The target is lactoylglutathione lyase from Campylobacterales.

Target sequence: MKFHHIGIATKSLKTSLDFVNKNFEVINISEEIFDENQDATLQMIETKDLNIELVTGNVVDKLIKAKTTYYHICYEVEDINEAIDNFKGAIVISEPKPAVLFDNREVAFLMTPLGLVELLNAN

Starting nanobody (VHH), numbered sequentially along the chain: QVQLAESGGGLVQAGGSLRLSCAASGRTDDYKIDGWFRQAPGKERDFVAGISTDDDYLYYADSVKGRFTITRDNYKNTLYLQMDSLKPEDTAVYYCKGMEKNKSLGYSDFVWGQGTLVTVSS

A model of the two together, with the target as the first chain:
């Protein structure tokens, strides 16, 4: 597994992006994109040390209401089905589905003792 | 091939309790039952509670922590959800979920039951 990004819940992509631009070394900023499979609007920000996926929409409403921003961490895996089978102590809460932000590479979401983990298929 | 069947739903007053059961039939060595989800009218299906198959880690949605308890009987291949201190907001169709082994790749496909309705009156 290879670390890919942290998912951050926000009410406003623009406000959060402005904060990141002011305080981090930003390398690349994606367009805002709606992912129907996640029911969320997403924006990827590549920084020198940490990739940040900003997430807004219904999927994070409960986090926002609870004033919690840390949504998930994401790991890239060579084979998502094998990774799911080998990931001990977790519950798959969203089975592999294409993610528009990642050119339809499949993602799955797992509940773990460390919080929500996203697995991103290498291909 | 594998079929999941929920039972134990019904009408209950707020503050009451219900116990849901989920039993599996068919090939029992090709899947694992590990979670409960619910779907309220007009809403998406939401995670409620889960228990991992290997390490028995327990997971609860914040809205049900302290009120709901998930358990599993591995001999009966049955998953239970004890629901106490029920609220009108818990009204939903409750689904159990398992993971079916992908033919050559492992457990990656969801298997759903048909659901059991829980109605909590105020």
């Amino acid at each position: 597994m290879k670390f890919h990004h942290i998912g951050i819940a926000t009410k406003s992509l623009k406000t959060s992006l402005d904060f990141v631009n002011k305080n981090f070394e930003v390398i690349n900023i994606s367009e805002e994109i709606f992912d129907e499979n996640q029911d969320a609007t997403l924006q990827m920000i590549e920084t020198k040390d940490l990739n940040i996926e900003l997430v807004t929409g219904n999927v994070v409403d409960k986090l926002i209401k609870a004033k919690t921003t840390y949504y998930h961490i994401c790991y890239e895996v060579e084979d998502i089905n094998e990774a799911i089978d080998n990931f001990k102590g977790a519950i798959v809460i969203s089975e592999p589905k294409p993610a528009v932000l990642f050119d339809n590479r499949e993602v799955a979401f797992l509940m773990t003792p460390l919080g929500l983990v996203e697995l991103l298929n290498a291909n | 091939q594998v079929q999941l069947a929920e039972s134990g739903g019904g009408l209950v007053q707020a503050g009451g309790s219900l116990r849901l059961s989920c039993a599996a039939s068919g090939r029992t060595d090709d899947y694992k039952i590990d979670g409960w989800f619910r779907q309220a009218p007009g809403k998406e299906r939401d995670f409620v509670a889960g228990i991992s198959t290997d390490d028995d880690y327990l997971y609860y949605a914040d809205s049900v922590k302290g009120r709901f308890t998930i358990t599993r009987d591995n001999y009966k291949n049955t998953l239970y959800l004890q629901m106490d201190s029920l609220k009108p907001e818990d009204t939903a169709v409750y689904y159990c979920k398992g993971m079916e082994k992908n033919k050559s790749l492992g457990y990656s496909d969801f298997v759903w039951g048909q659901g059991t309705l829980v109605t909590v009156s105020s």

All structures and outcomes here come from computational prediction, and none has been measured in an assay.

## Mutant 1: D34N and G50H

Binder Asp34 in CDR1 and Gly50 in CDR2 each just graze target Ile91. With D34N and G50H in place, the nanobody is predicted to bind far worse, so the starting sequence remains the working design. No reliable pose emerges. Histidine may need room that glycine does not, but the two substitutions cannot be separated here.

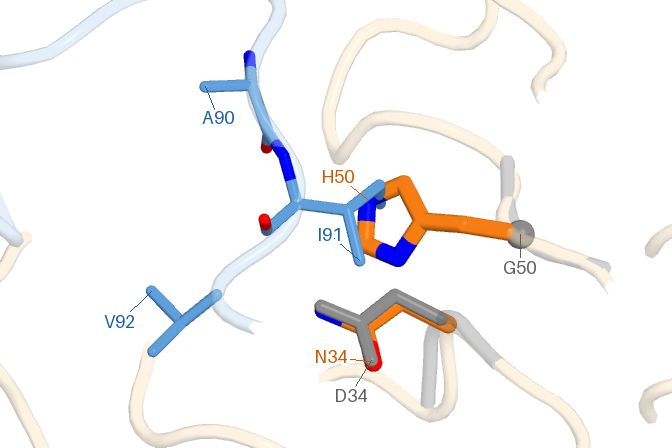
D34N and G50H overlaid on the earlier pose near target Ala90, Ile91 and Val92, with old side chains gray, new ones orange and target residues blue. In every panel, a dashed line is a polar contact in that particular model; the text follows the consensus of the predictions, so the two can differ.

## Mutant 2: G50R

This time Gly50, with its marginal contact to target Ile91, changes alone. The predicted effect of G50R on binding is severely detrimental, and it is dropped. Again the binder cannot be placed with confidence, which suggests that a large side chain at 50 obstructs the close approach of the two surfaces.

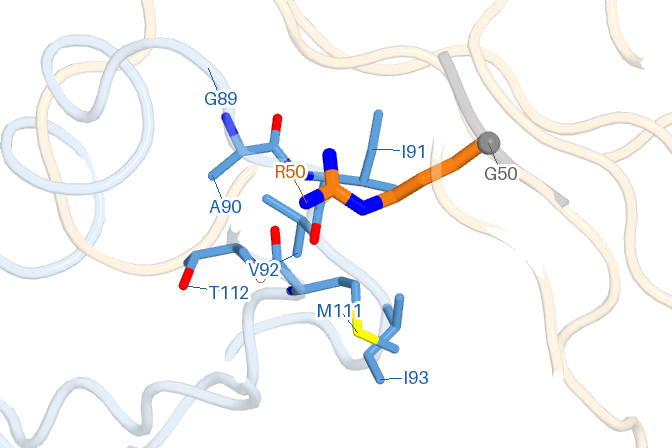
G50R overlaid on the earlier pose, with target Gly89 through Ile93, Met111 and Thr112.

## Mutant 3: I33P

Ile33 in CDR1 has no consistent contact with the target. Once I33P is introduced, the modelled interaction strengthens, and this becomes the working design.

Pro33 makes no steady contact either. The gains appear in CDR3, where Lys101 rests against target Asp85, and Gly106 and Ser108 form backbone hydrogen bonds to target Asn81. Proline restricts the backbone, so it may shape CDR1 in a way that helps seat CDR3.

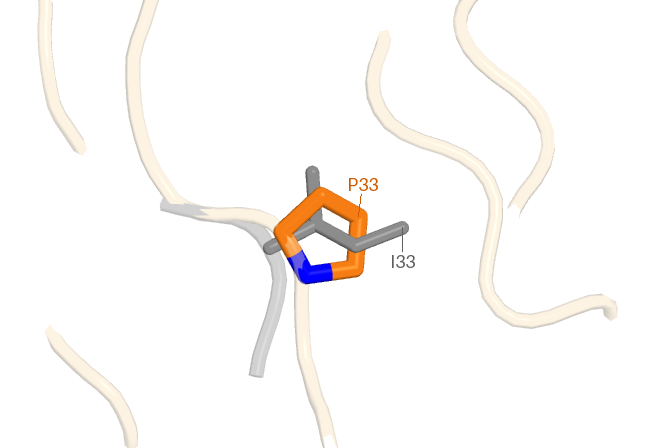
I33P, with no target residue near enough to be drawn.

## Mutant 4: Y59R

Tyr59 in CDR2 hydrogen-bonds to the backbone of target Gly89 and lies against target Ile91, Met111, Thr112 and Pro113. So here's the deal with Y59R: it is expected to bind far worse, and Tyr59 stays. There is no trustworthy pose to inspect, but this mostly nonpolar patch probably suits an aromatic ring better than a flexible, charged side chain.

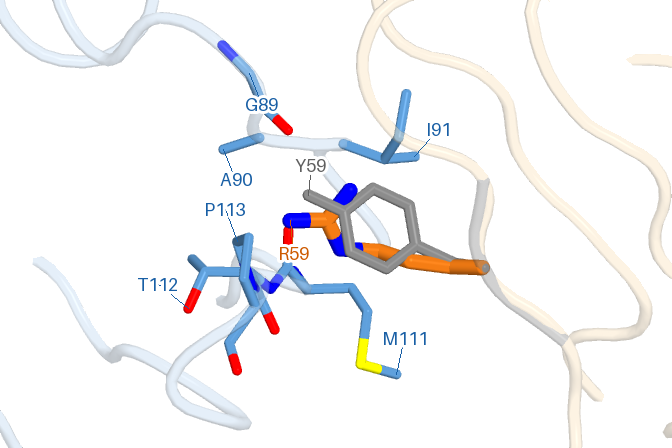
Y59R overlaid on the earlier pose, beside target Gly89, Ile91, Met111 and Pro113.

## Mutant 5: S52I

Ser52 in CDR2 sits against target Gly89. With S52I in place, predicted binding is much poorer, so serine is kept. The complex has no convincing pose. Contact with a glycine means lying close to the target's main chain, where a branched isoleucine may simply not fit.

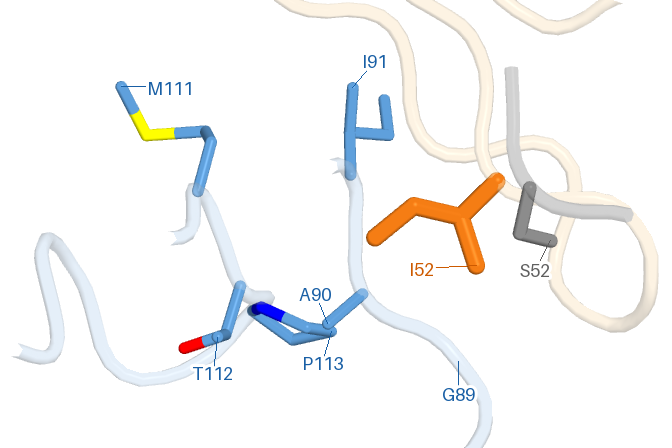
S52I with target Gly89, Ala90, Ile91 and Met111 through Pro113.

## Mutant 6: K97W

Lys97 in CDR3 donates a hydrogen bond to the backbone of target Val92. The computed effect of K97W is detrimental, and the working design is unchanged.

Trp97 spreads over target Ile91, Val92 and Ile93, but the hydrogen bond is gone. Binder Phe37 also loses target Ile93, and binder Phe110 loses its backbone hydrogen bond to target Glu95. The indole seems to gain its packing at its neighbors' expense.

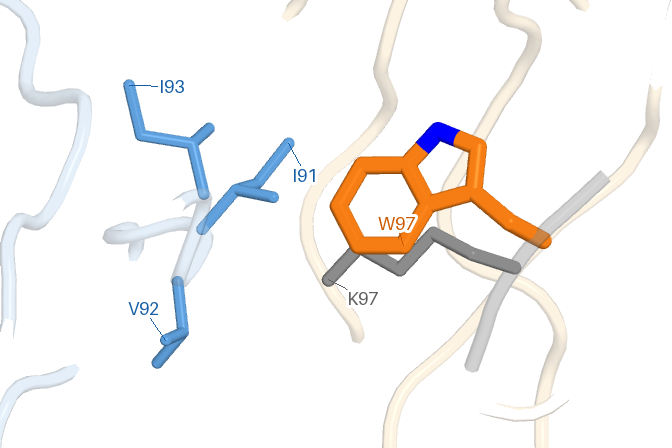
K97W beside target Ile91, Val92 and Ile93.

## Mutant 7: K101Y and S108V

In CDR3, Lys101 lies against target Asp85 and forms a salt bridge with it, while Ser108 hydrogen-bonds to target Asn81 through both backbone and side chain. Once K101Y and S108V are introduced, the predicted interaction weakens sharply, and neither is kept.

Tyr101 touches target Ile84 and Asp85. Val108 retains the backbone bond and contacts target Asn81 and Ile84. This packing apparently cannot repay the loss of the salt bridge, the serine hydroxyl's bond and binder Phe110's backbone bond to target Glu95.

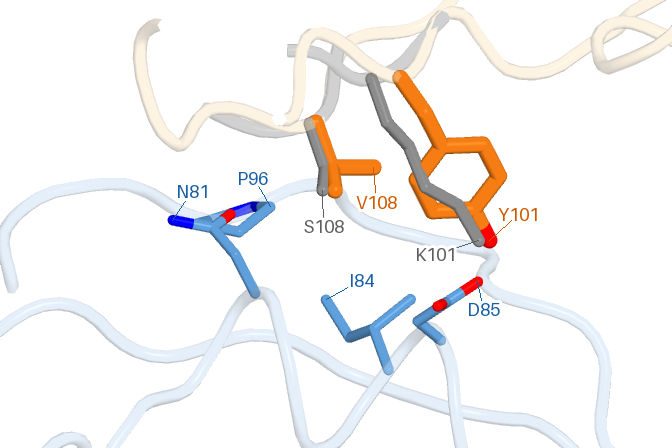
K101Y and S108V with target Asn81, Ile84, Asp85 and Pro96.

## Mutant 8: G50F and S108Y

Aromatic rings replace binder Gly50, which skims target Ile91, and Ser108, which hydrogen-bonds to target Asn81. The verdict on this variant: it is predicted to bind far worse and is discarded.

The nanobody docks differently, with Phe50 on target Ile27. Tyr108 lies against target Asn21 and Lys22 and makes backbone hydrogen bonds to target Asp18 and Asn21. The original site may not accommodate the bulk, in line with the other substitutions at 50, though either ring could contribute.

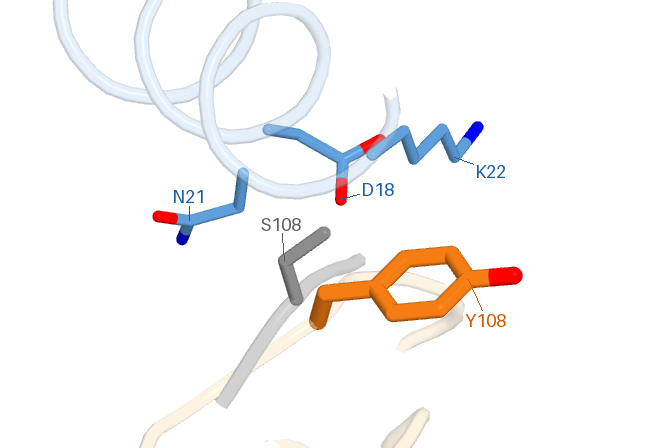
S108Y near target Asp18, Asn21 and Lys22, with the old binder overlaid on the new pose.

## Mutant 9: S108L

Here binder Ser108, the hydrogen-bonding partner of target Asn81, changes by itself. With S108L in place, the nanobody is expected to bind worse, so Ser108 stays.

Leu108 reaches target Ile84 but makes neither bond to Asn81. Binder Phe47 gains contact with target Ile91 as binder Asp34 loses it, and Phe110's backbone bond to target Glu95 disappears. A small polar residue at 108 appears more useful than added hydrophobic surface.

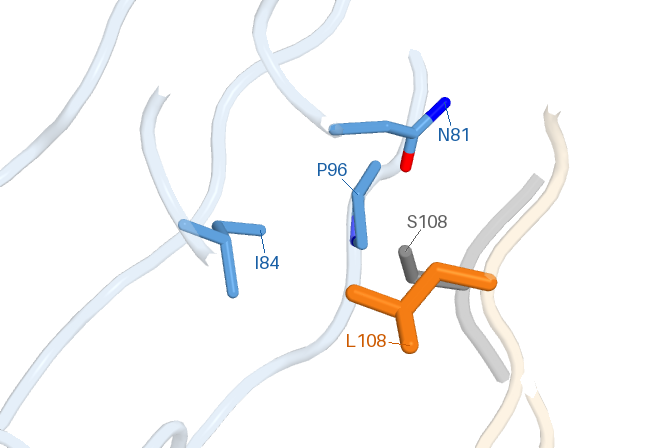
S108L with target Asn81, Ile84 and Pro96.

## Mutant 10: G106Y and F110L

In CDR3, Gly106 makes a backbone hydrogen bond to target Asn81. Phe110 lies along target Val92 through Glu95, with a backbone bond to Glu95. The predicted effect of G106Y and F110L is about neutral, and the pair is not adopted.

Tyr106 contacts target Asn81, Glu82 and Asp85, while Leu110 keeps target Val92, Glu95 and the backbone bond. Binder Lys101 lets go of Asp85, and binder Ser108 trades its backbone bond for packing against target Asn81 and Ile84. Gains and losses plausibly cancel.

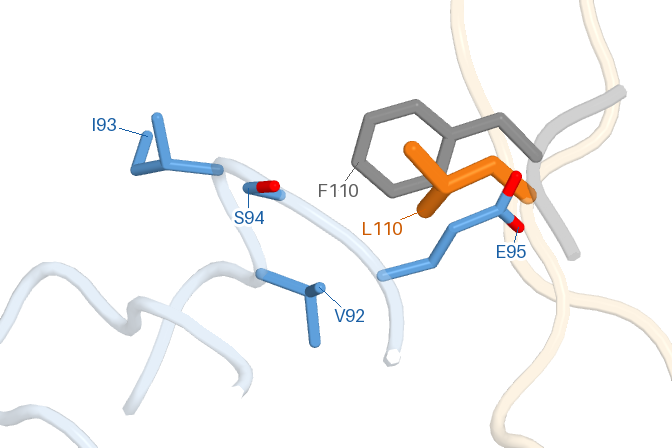
F110L alongside target Val92, Ile93, Ser94 and Glu95.

## Mutant 11: Y57W and Y59L

In CDR2, Tyr57 touches target Gly89 and Pro113, while Tyr59 bonds to the Gly89 backbone and covers target Ile91 and Met111 through Pro113. Once Y57W and Y59L are introduced, the modelled interaction weakens greatly, and both tyrosines stay.

Trp57 takes over the patch Tyr59 covered, while Leu59 reaches only Ile91 and Met111. Binder Asp34, Phe37 and Phe47 each lose a contact. The large indole may disturb how this face sits, although the loss of Tyr59 could matter as much.

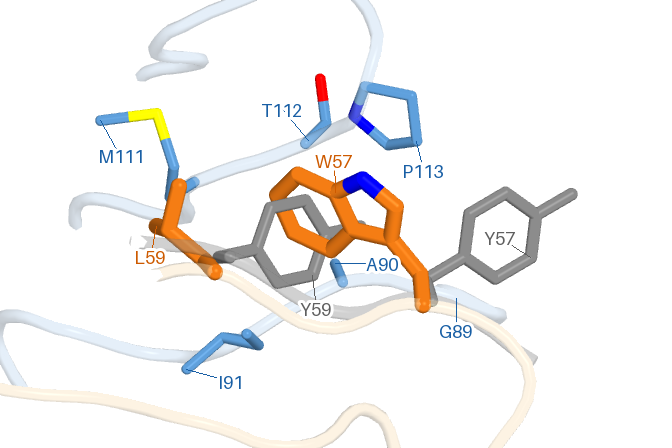
Y57W and Y59L with target Gly89, Ile91 and Met111 through Pro113.

## Mutant 12: F110R

Binder Phe110 runs along target Val92 through Glu95 and hydrogen-bonds to Glu95 through its backbone. Here's the deal with F110R: computed binding is far worse, and it is set aside.

Arg110 forms a salt bridge with target Glu95, touches target Pro96 and hydrogen-bonds to target Asn81. However, it leaves Val92 through Ser94 and the pose shifts. The new charge pair is probably poor compensation for nonpolar packing along that stretch.

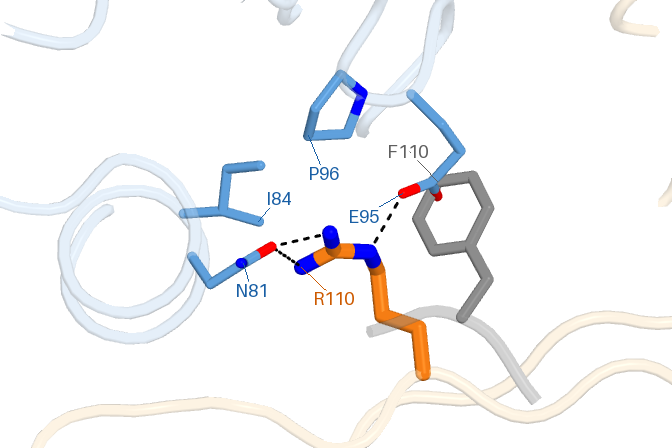
F110R with target Asn81, Ile84, Glu95 and Pro96, the old binder overlaid on the new pose.

## Mutant 13: K101Y and S108I

This pair replaces binder Lys101, salt-bridged to target Asp85, and Ser108, hydrogen-bonded to target Asn81. With K101Y and S108I in place, the nanobody is predicted to bind worse, and neither carries forward.

Tyr101 contacts target Asn81 and Asp85. Ile108 keeps the backbone bond and touches target Asn81 and Ile84. As in mutant 7, the likely cost is polar: the salt bridge, the hydroxyl's bond and Phe110's bond to target Glu95 all go. The contacts do not explain why isoleucine is less damaging than valine.

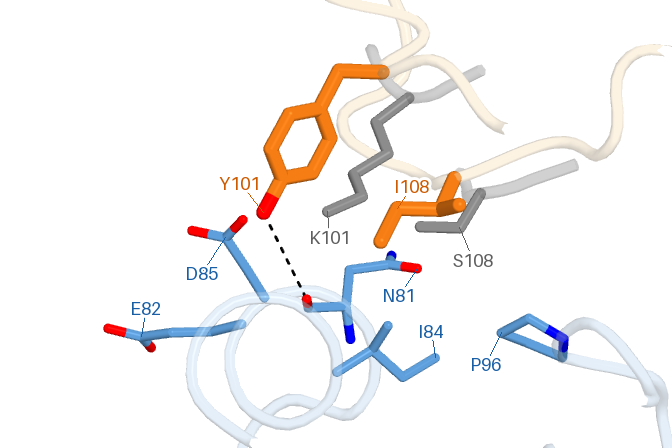
K101Y and S108I with target Asn81, Glu82, Ile84 and Asp85.

## Mutant 14: Y107D and F110Y

In CDR3, Tyr107 only brushes target Asn81, while Phe110 covers target Val92 through Glu95. The effect of Y107D and F110Y on predicted binding is unfavorable, so the working design stands.

Asp107 finds no stable partner. Tyr110 touches target Val92, Glu95 and Pro96 but lacks the backbone bond. Binder Met99 gains target Ile84, yet Lys101's salt bridge and the backbone bonds of Gly106 and Ser108 vanish. CDR3 seems to settle differently, and either substitution could be responsible.

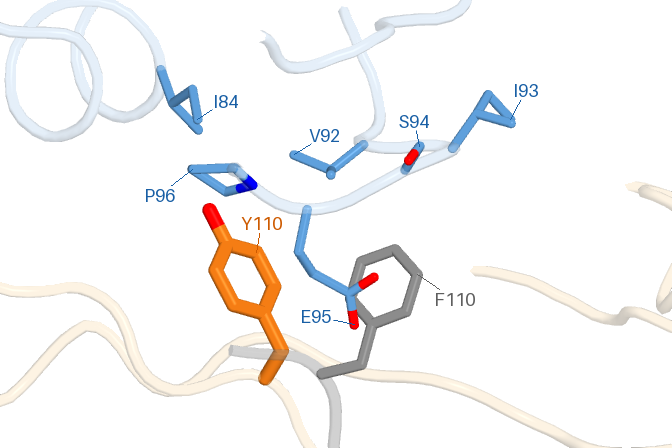
F110Y with target Ile84 and Val92 through Pro96.

## Mutant 15: D34Y and Y57F

In the working design, Asp34 of CDR1 rests on target Ile91, and Tyr57 of CDR2 touches target Gly89 and Pro113. Once D34Y and Y57F are introduced, the predicted interaction strengthens, and both join I33P in the working design.

Tyr34 lies against target Ile91 and Val92 and hydrogen-bonds to the Val92 backbone. Phe57 keeps the old contacts and adds target Ile91, Met111 and Thr112. The pose shifts: binder Phe47 moves from Met111 to Ile91, Ser52 gains target Ala90, and Asp54 replaces Tyr59 in bonding to target Gly89. Binder Asp46 loses its salt bridge with target Lys62. Removing a charge and a hydroxyl beside a nonpolar patch plausibly helps, but neither substitution can be credited alone.

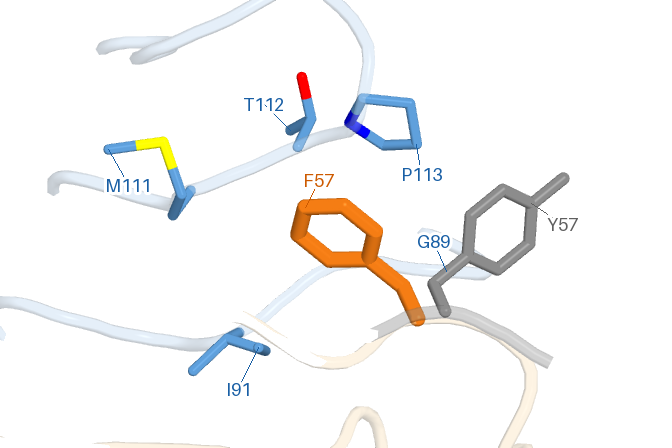
Y57F with target Gly89, Ile91, Met111, Thr112 and Pro113.

## Mutant 16: F57W and F110L

Binder Phe57 now covers target Gly89, Ile91 and Met111 through Pro113, while binder Phe110 touches target Val92 and Glu95. As for the F57W and F110L variant, it is expected to bind far worse, and both phenylalanines stay.

Trp57 loses Gly89, and Leu110 loses Val92. Leucine was tolerated in mutant 10 and both Trp57 mutants fare badly, which casts suspicion on tryptophan, though it is never tested alone.

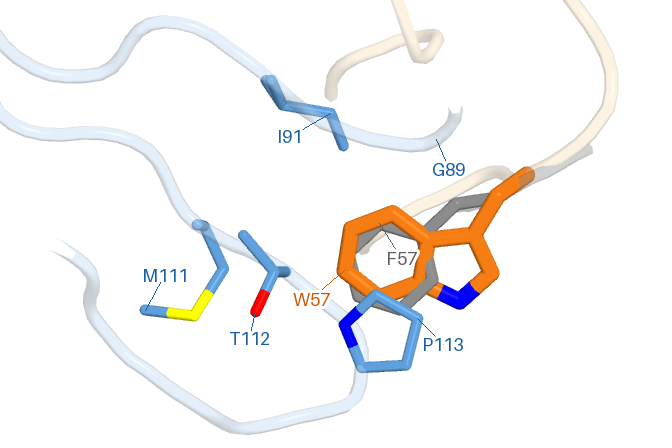
F57W with target Gly89, Ile91 and Met111 through Pro113.

## What this target wants

The best design overall carries I33P, D34Y and Y57F. It is predicted to bind better than the start, with a confidently modelled interface.

Final sequence: QVQLAESGGGLVQAGGSLRLSCAASGRTDDYKPYGWFRQAPGKERDFVAGISTDDDFLYYADSVKGRFTITRDNYKNTLYLQMDSLKPEDTAVYYCKGMEKNKSLGYSDFVWGQGTLVTVSS

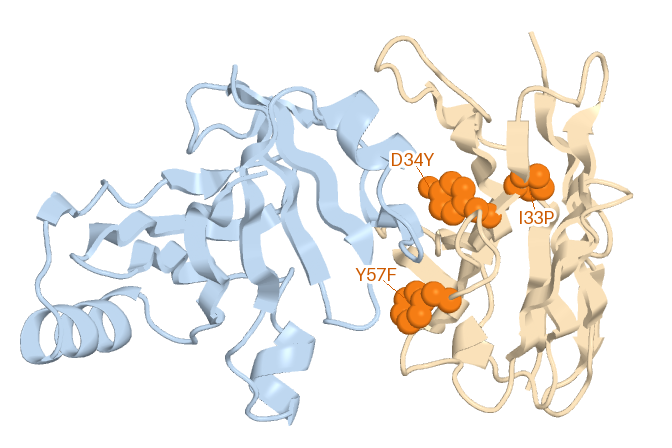
The whole final complex, with the target pale blue, the binder pale orange and the side chains changed by I33P, D34Y and Y57F as orange spheres.

The predictions favor aromatic cover over the target's Ile91 to Ile93 strand and its Met111 to Pro113 patch, supplied by binder Tyr34, Phe47, Phe57, Tyr59 and Phe110. Binder Tyr34 and Asp54 add hydrogen bonds to the target backbone, while Pro33 appears to help indirectly.

In CDR3 they favor lysine at 97 and a small polar residue at 108. In the final model, Lys97 forms a salt bridge with target Glu95, and Ser108 hydrogen-bonds to target Asp85.

They also favor keeping binder positions 50 and 52 small, and avoiding arginine at 59 or 110, tryptophan at 97 and probably 57, and hydrophobic replacements at 108. Extra packing tends not to improve predicted binding here when it costs polar contacts that nothing replaces.